# Fitting an antibody to the RNA polymerase subunit RPABC3

A surface that mixes charged and oily side chains sets a binder two tasks at once. It must shield the nonpolar groups from water, and it must offer a partner to any charge it buries along the way. The site considered here is such a surface, on subunit RPABC3 of DNA-directed RNA polymerases I, II, and III from Basidiomycota.

Target sequence: MAAAGILFDDLFTIRELDKGGPKFDRVSRLEAHSDNHDMNVTLDFHNELFPIQDKEKFSLALASDLNVDPTGQKDALDLSRLPSGTLADEWEYVMYGKVYKFDEGTQEKVKVYISFGGLLMCLEGNYRHISQITVGSEIYSLMRKS

Starting antibody Fv: VH: QVQLQQSDAELVKPGASVKISCKASGYLDVIIAIHWVKQKPEQGLEWIGYIRLLLDRIKYNEKFKGKATLTADKSSSTAYMQLNSLTSEDSAVYFCKMGYTSYWGQGTTLTVSS VL: DIVMTQSQKFMSTSLGNRVSVTCKASQNIEKKLAWFQQKPGQSPKTLIYSTEFRYSGVPDRFTGSGSGTDFTLTINNVQSEDLAEYFCQQSKSSPFTFGGGTKLEIK

This is the structural model for those sequences.
Amino acid sequence: MAAAGILFDDLFTIRELDKGGPKFDRVSRLEAHSDNHDMNVTLDFHNELFPIQDKEKFSLALASDLNVDPTGQKDALDLSRLPSGTLADEWEYVMYGKVYKFDEGTQEKVKVYISFGGLLMCLEGNYRHISQITVGSEIYSLMRKS
Amino acid sequence: QVQLQQSDAELVKPGASVKISCKASGYLDVIIAIHWVKQKPEQGLEWIGYIRLLLDRIKYNEKFKGKATLTADKSSSTAYMQLNSLTSEDSAVYFCKMGYTSYWGQGTTLTVSS
Amino acid sequence: DIVMTQSQKFMSTSLGNRVSVTCKASQNIEKKLAWFQQKPGQSPKTLIYSTEFRYSGVPDRFTGSGSGTDFTLTINNVQSEDLAEYFCQQSKSSPFTFGGGTKLEIK
């Protein structure tokens, strides 16, 4: 079971960076595949703030709330128990966004679309791994290089 | 372009406090972590801690707890470091930097008169 | 705390040569190491992140290698503008400690 407030967590390996060339000077698009849940992600990100290249791995967590105390008290967020295994104070790249589309297709290949202020994420895979993600909800992405 | 602009050099008396600022510009919808680093002449670099601007998430190097206090003004994207009970050992150049591999500020020289 | 050691405080070389700056961690830090360049009177500048990947705008004559506890920054075809001090920093666990630095001089 994921930690409180965590909707998704996996380790990704980058397969393509800026396929077809860079679209913008400071924004890159990555395509990556996960190690544990067989998920695909396409993500726009600020390449100056999260410098990453082909063959690198990164941890991705999606959270609904960063203010959940692991004891159930609503004082402060403690991400020390994230399934990806690192302290929250070591997350390198954090974005805040909103889920705007969920394409349910077949259960084996569903897509969730999230906008982080115009930077887009598409997370694709088996419904059972992203079933807690709801259209219209606010979401944080937490990213860290391995 | 992401840029970090630090406040001007300070000359202060022992026992005083000082507050150094670091303003981030060129940001996007990213929750930025600002790290602080101390550099004394001939002594290399020491990591002081970080603050994540929009989350009020702070981590200190234990060595600097009680000496340094990190704060932020979310509306201006500015991080602050207050140094208390200044001594000559606090005379140094202080840098802010964004993330682990990102941009460095220009540095703020603090001189504590002996 | 993870101690980062740069055993060579000073290195001297000639233009066009290859030099290697070493950094040793007191425990396994995987590949979570960065290299910085600091020229006299300037703030540090990031050269290498995650042991081997060049930061944007860094010339390809700078290369990084290593893993675990032993890391190397190699500067090929040394140029006059490479006169600087070089620091490593680990990002495995807080406090995120730096090496003591290596000053590169050009004869």

Residues are numbered sequentially along each chain, not by an antibody scheme, and antibody positions are marked VH or VL. All structures and effects on binding are a model's estimates, not measurements. Each mutant is compared with the parent sequence, meaning the best design up to that point. The starting antibody has no reliably predicted placement on the target.

## 1. VH V30M + VL K92N

A branched valine in CDR-H1 becomes a flexible methionine, and CDR-L3 loses a positive charge. Neither original residue has a known partner.

This mutant may well bind the target less tightly than the parent sequence, according to the prediction. Its placement is also uncertain, so contacts offer no explanation, and it is dropped.

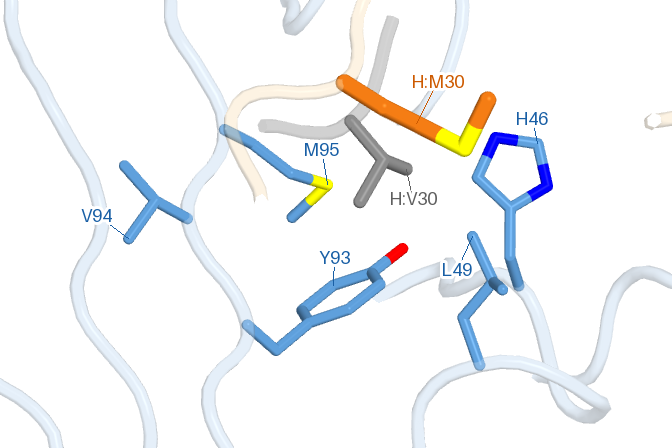
VH V30M near target H46, L49, Y93, V94 and M95, with the old side chain gray, the new one orange and the target residues blue. Throughout, dashed lines are the polar contacts of just the one model drawn; some don't hold up in repeat predictions, and the text doesn't count them.

## 2. VH K59Y + VH S102F + VL F53H

Aromatic rings enter CDR-H2 and CDR-H3, while the ring in CDR-L2 becomes more polar. The old contacts are unknown.

The predicted effect is roughly affinity-neutral. The added rings do not settle the antibody onto a site, and the parent sequence is kept.

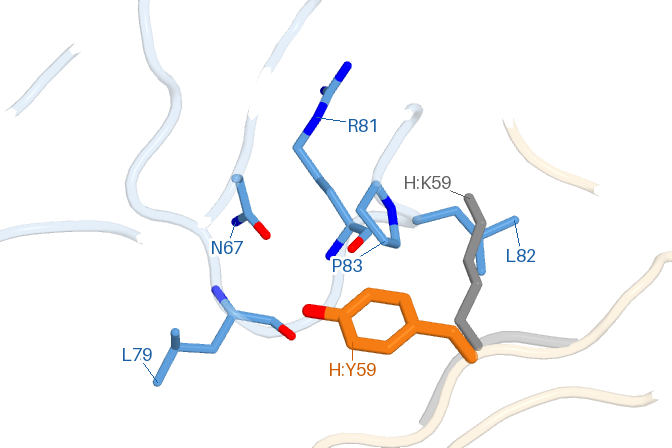
VH K59Y near target N67, L79, R81, L82 and P83, with the old binder overlaid on the new pose.

## 3. VH L28Y + VH D29T + VH Y50S

CDR-H1 gains a ring and sheds an acid, and CDR-H2 gives up a ring. None of these positions has an established contact.

When introduced together, the substitutions are predicted to impair binding. There is still no dependable complex to interpret, and they are discarded.

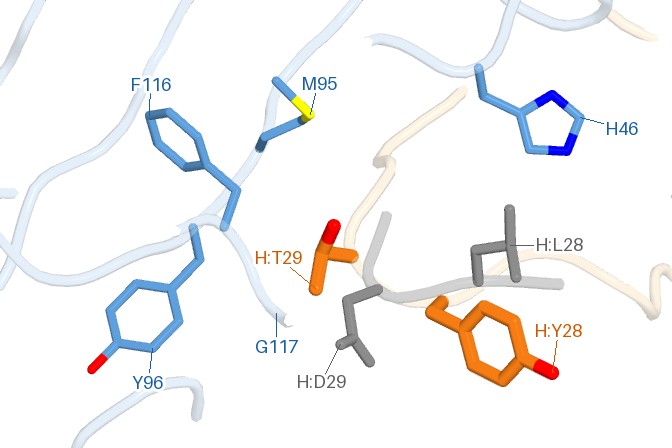
VH D29T and VH L28Y beside target H46, M95, Y96, F116 and G117.

## 4. VH Y103N + VL K32E + VL S50D

A CDR-H3 tyrosine becomes a small amide, while CDR-L1 and CDR-L2 each gain an acid. What the old residues touch is unresolved.

For binding, the combination is expected to be detrimental. With no trustworthy arrangement, we cannot separate the charge shift from the lost ring. The parent sequence stays.

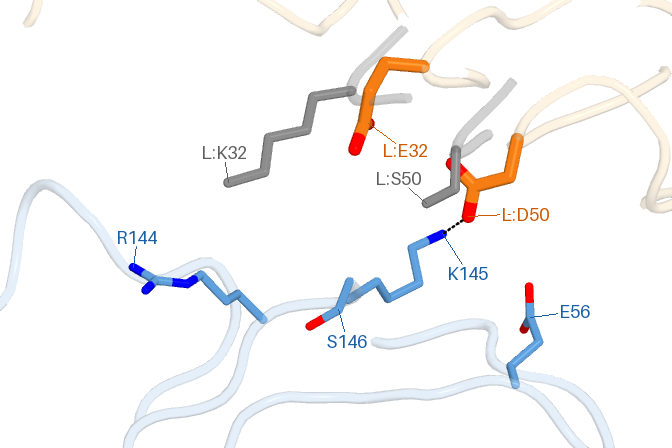
VL S50D and VL K32E beside target E56, R144, K145 and S146.

## 5. VH Y103S + VL Y49L

Two tyrosines without assigned partners are replaced, one in CDR-H3 and one in the VL framework just before CDR-L2.

The modelled interface becomes weaker, and the mutant is set aside. Its position remains unclear, though this is the second setback to involve VH Y103.

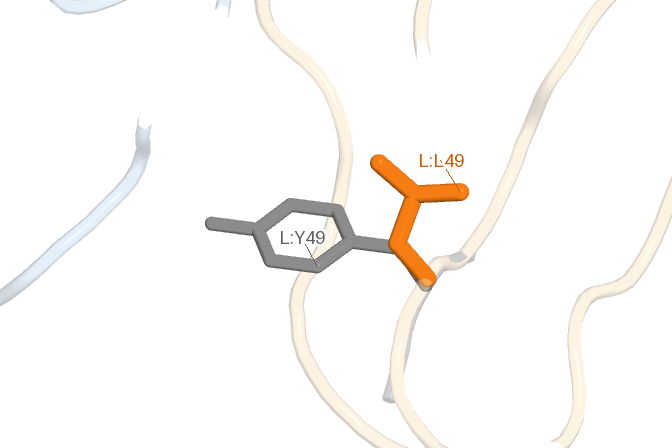
VL Y49L with the old binder overlaid on the new pose, where no target residue is near enough to draw.

## 6. VH R57T + VL Y49V

Short, branched residues replace a CDR-H2 arginine and the framework tyrosine, whose contacts are undetermined.

The prediction suggests that this mutant may well bind less tightly than the parent sequence. It yields no reliable geometry to show why, and is not kept.

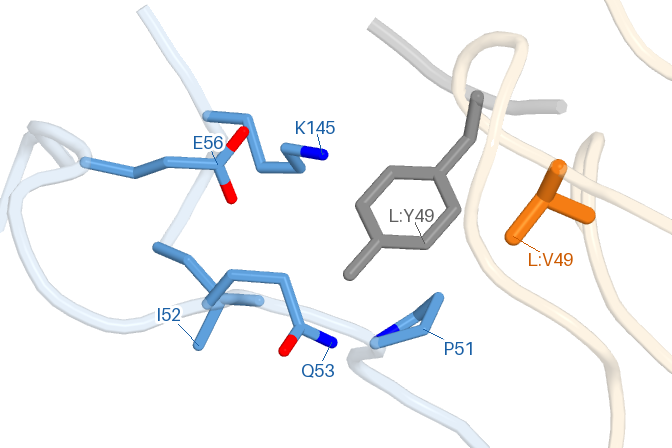
VL Y49V near target P51, I52, Q53, E56 and K145.

## 7. VH Y100R + VL Y49N

A CDR-H3 tyrosine becomes positively charged, and the framework tyrosine becomes an amide. Neither has a defined partner.

The pair is computed to be affinity-reducing and is dropped, again without a credible placement. Leucine, valine and asparagine at VL 49 have now all appeared in poorer mutants, although always alongside another substitution.

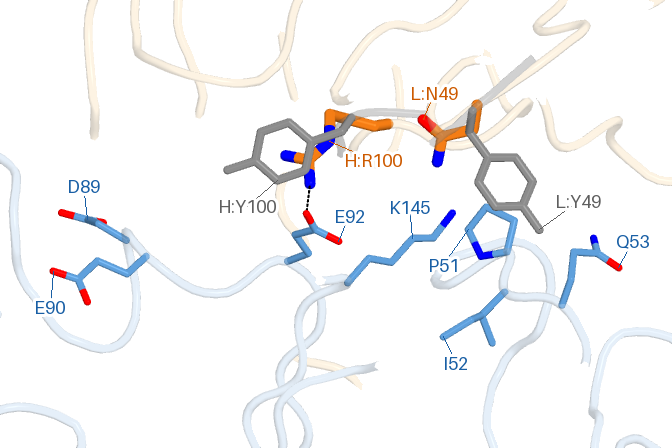
VH Y100R and VL Y49N with target P51, I52, Q53, D89, E90, E92 and K145.

## 8. VL F53N + VL K92E

CDR-L2 loses a ring, and a charge in CDR-L3 is reversed. The original contacts are unknown.

In this antibody, the pair has essentially no predicted effect on binding, so the parent sequence stands. A tie between two poorly placed designs says little about what either position could contribute.

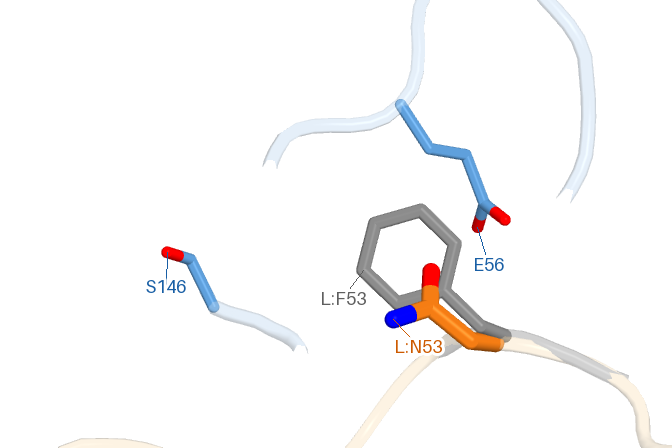
VL F53N near target E56 and S146, with the old binder overlaid on the new pose.

## 9. VH I31L + VH T101Y

In CDR-H1, the side-chain branch moves one carbon farther from the backbone. In CDR-H3, a threonine becomes a large aromatic. Neither old residue has a dependable contact.

For binding, the pair is predicted to be beneficial, and a defined complex appears. VH L31 rests against target V94, Y96 and Y140, and its backbone hydrogen-bonds to the backbone of V94. VH Y101 lies against target P51.

Backbone pairing demands precise alignment, so it may help fix the antibody on this strand, while the tyrosine ring suits the nonpolar face of a proline. The credit cannot be divided, and both substitutions enter the parent sequence.

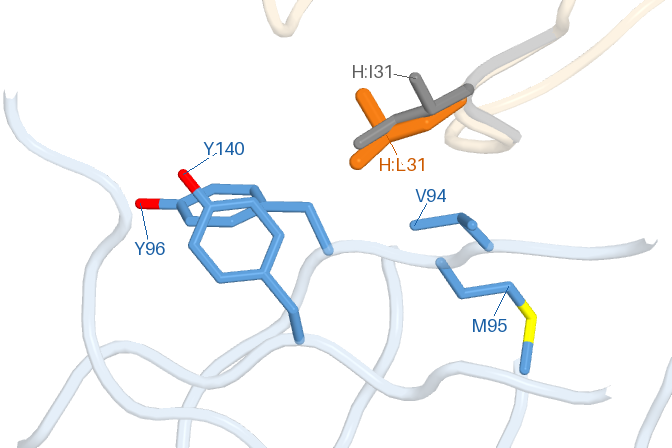
VH I31L against target V94, M95, Y96 and Y140.

## 10. VH Y100F + VL S91Y

VH Y100, which lies against target E90 and E92, loses its hydroxyl. VL S91 in CDR-L3, with no lasting target contact, gains a ring.

The modelled interface becomes stronger. VH F100 keeps the same neighbours, and VL Y91 only grazes target E92. The larger changes occur nearby: VH K59 forms a salt bridge with target E90, VL K32 forms one with target E92, and VH Y101 hydrogen-bonds to target K145. A hydrogen bond from VH H35 to target E90 is lost.

The substitutions plausibly reseat the loops so that existing lysines reach the acids. Both are carried forward.

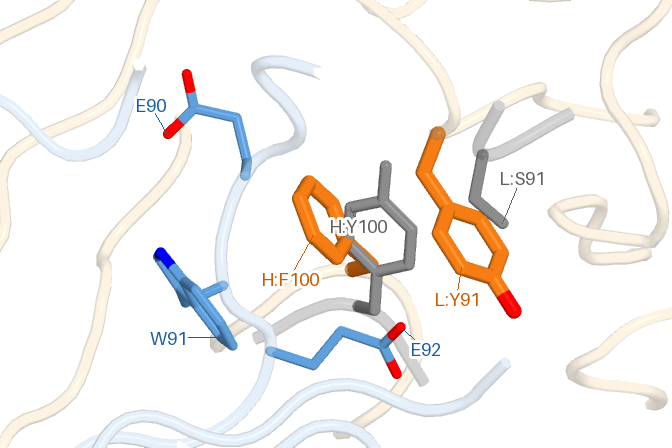
VH Y100F and VL S91Y beside target E90, W91 and E92.

## 11. VH R57A + VH K59N + VL F96G

VH R57 and VH K59 both form salt bridges with target E90, and the arginine also touches target A76. VL F96 in CDR-L3 leans on the same glutamate.

As modelled, this mutant may well bind less tightly than the parent sequence. VH A57 and VL G96 make no sustained contact, VH N59 merely brushes target E90, and the bridge from VL K32 to target E92 disappears. Removing both charge partners and packing from around one acid is the likely cost. The mutant is discarded.

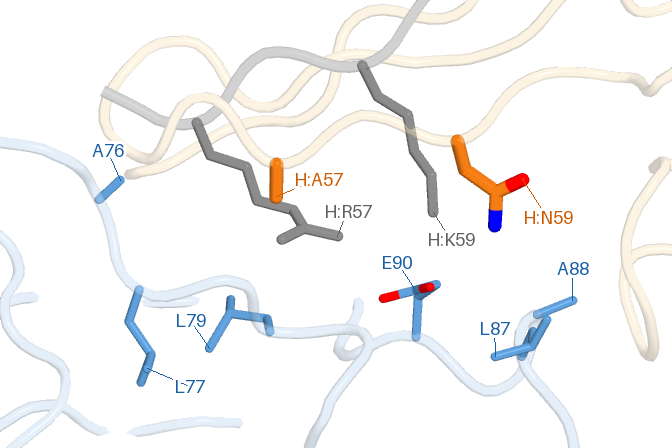
VH R57A and VH K59N with target A76, L77, L79, L87, A88 and E90.

## 12. VH V30P + VH F100L + VL Y49P

VH V30 sits against target H46, L49 and Y93, and VH F100 against target E90 and E92. VL Y49 touches target P51 and K145 and hydrogen-bonds to the P51 backbone.

The predicted effect is strongly affinity-reducing, and the antibody no longer has a reliable placement. Proline constrains the backbone and removes its hydrogen-bond donor, and two contacting rings vanish as well. Any of these changes could be responsible, and none is kept.

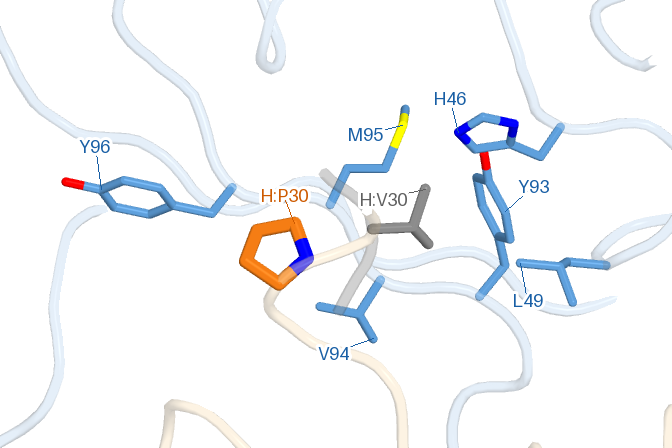
VH V30P near target H46, L49, Y93, V94, M95 and Y96, with the mutant overlaid on the earlier design's pose.

## 13. VL K32Q + VL Y55R

VL K32 forms a salt bridge with target E92 and a hydrogen bond to the backbone of target K145. VL Y55 in CDR-L2 touches target P51 and bonds to the backbone of target E48.

Introduced together, these substitutions are expected to impair binding. VL R55 preserves the tyrosine's contacts, and VH R52 gains packing with target V94, but VL Q32 only skims target E92 and R144. Losing the lysine's polar bonds is the most visible explanation, though it is not tested alone. The parent sequence remains.

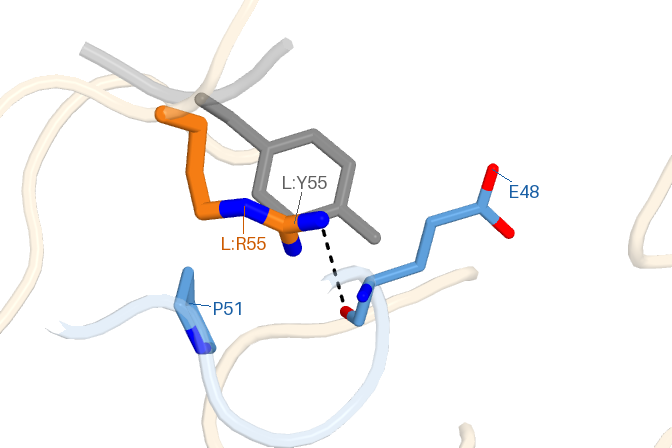
VL Y55R beside target E48 and P51.

## 14. VH L55I + VH F100P

VH L55 in CDR-H2 contacts target L66 and Y140, while VH F100 spans target E90 and E92.

For binding, the pair is computed to be detrimental and is dropped. VH I55 retains only target L66, VH P100 retains only target E92, and VH K59 loses its bridge to target E90. New hydrogen bonds, from VH R57 to the backbone of target L66 and from VL Y49 to target E56, apparently do not compensate.

Shape probably matters at both positions. Every non-aromatic residue tried at VH 100 so far belongs to a poorer mutant.

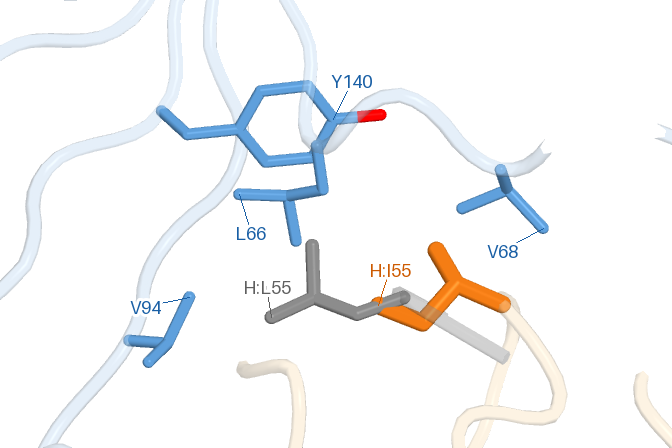
VH L55I near target L66, V68, V94 and Y140.

## 15. VH I32V + VH S102L + VL S94V

VH I32 in CDR-H1 lightly touches target L49, and VH S102 grazes target E48 and L49. VL S94 in CDR-L3 has no persistent partner.

The modelled interface becomes much stronger. VH L102 settles against target L49 and P51, VL V94 meets target D89, and VH V32 stays peripheral. VH L31 takes up target H46 and L49 as VH V30 lets go of them and of Y93. VH Y50 gains a hydrogen bond to target D89.

Replacing small polar side chains with aliphatic ones likely fills gaps at the interface. Phenylalanine at VH 102 brought no gain in mutant 2, but that antibody had no settled placement, so the comparison is weak. All three substitutions join the parent sequence, with their individual shares unknown.

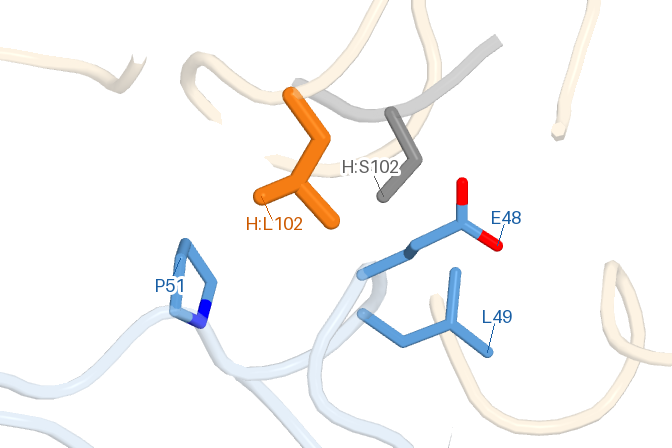
VH S102L beside target E48, L49 and P51.

## 16. VL K32H + VL K92E + VL S93R

In the current parent sequence, VL K32 bonds to the backbone of target K145 but sits close to the like-charged target R144. VL K92 forms a salt bridge with target E90, and its CDR-L3 neighbour VL S93 has no stable contact.

The prediction is that this mutant may well bind less tightly than the parent sequence. Yet the local chemistry looks attractive: VL H32 keeps the backbone bond while stacking against and hydrogen-bonding to target R144, and VL E92 forms a salt bridge with that arginine. VL R93 just reaches target G85.

However, the bridge to target E90 is gone, VH L31 trades target M95 for V94, and VH L54 leaves target Y140. These losses may outweigh the gains, which include VL F96 touching target D89. The mutant is not kept.

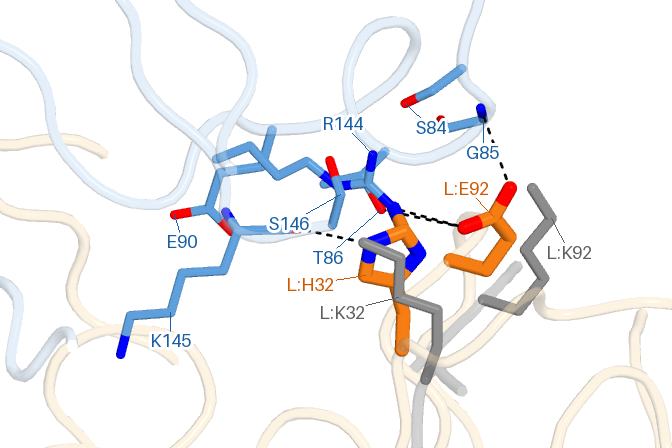
VL K32H and VL K92E with target S84, G85, T86, E90, R144, K145 and S146.

## 17. VH Y103T + VL Y49L + VL F53Y

VH Y103 has only glancing contact with target E48. VL Y49 hydrogen-bonds to target Q53, E56 and the P51 backbone, and lies against target E56 and K145. VL F53 rests on target Q53 and E56.

The set is predicted to be strongly affinity-reducing and is dropped, as the complex loses its defined arrangement. Leucine cannot supply the hydrogen bonds of VL Y49, making that substitution a natural suspect. Still, every mutant lacking VH Y103 also fares worse, so the cause remains shared or uncertain.

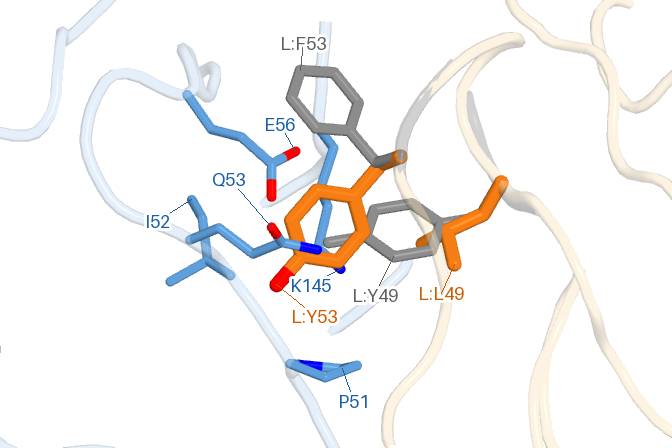
VL Y49L and VL F53Y near target P51, I52, Q53, E56 and K145, with the mutant overlaid on the earlier design's pose.

## What this target wants from a binder

The best design is mutant 15, which carries VH I31L + I32V + Y100F + T101Y + S102L and VL S91Y + S94V. Its interface is confidently modelled, and its predicted binding is far better than the starting antibody's.

Final sequence: VH: QVQLQQSDAELVKPGASVKISCKASGYLDVLVAIHWVKQKPEQGLEWIGYIRLLLDRIKYNEKFKGKATLTADKSSSTAYMQLNSLTSEDSAVYFCKMGFYLYWGQGTTLTVSS VL: DIVMTQSQKFMSTSLGNRVSVTCKASQNIEKKLAWFQQKPGQSPKTLIYSTEFRYSGVPDRFTGSGSGTDFTLTINNVQSEDLAEYFCQQYKSVPFTFGGGTKLEIK

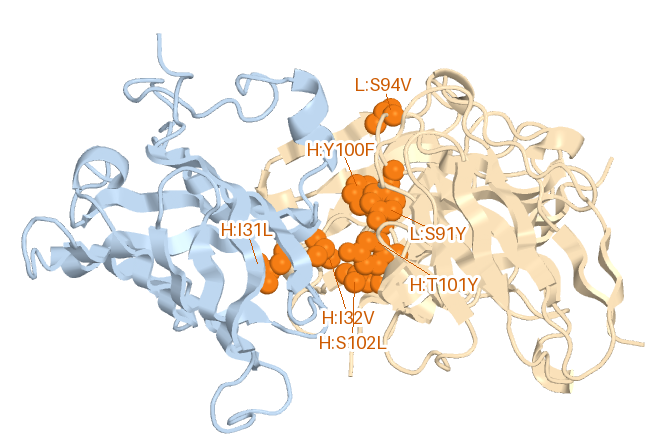
The whole final complex, with the target pale blue, the antibody pale orange and the side chains that differ from the start shown as orange spheres.

The predictions favor leucines over the target's nonpolar surface. VH L31 covers target H46, L49, Y93 and M95 while pairing with the backbone of target V94. VH L54 and VH L55 share target V94 and Y140, and VH L102 covers target L49 and P51.

Around the acids, they favor positive charges supported by rings. VH R57 and VH K59 now pair with target D89, which VH Y50 and VL V94 also contact. VL K92 pairs with target E90, VH F100 lies across target E90 and E92, and VH Y101 hydrogen-bonds to target E92 and K145. The framework contributes too, with VL Y49 providing both a ring and hydrogen bonds among target P51, Q53, E56 and K145.

The predictions disfavor stripping charge partners from the acidic patch, putting proline at contact positions, and replacing the rings at VL 49, VH 100 or VH 103 with non-aromatic residues. They also favor keeping VL K32, despite its nearness to target R144. Since every mutant combines substitutions, these preferences are inferences from combinations, and whether any design really binds remains unknown.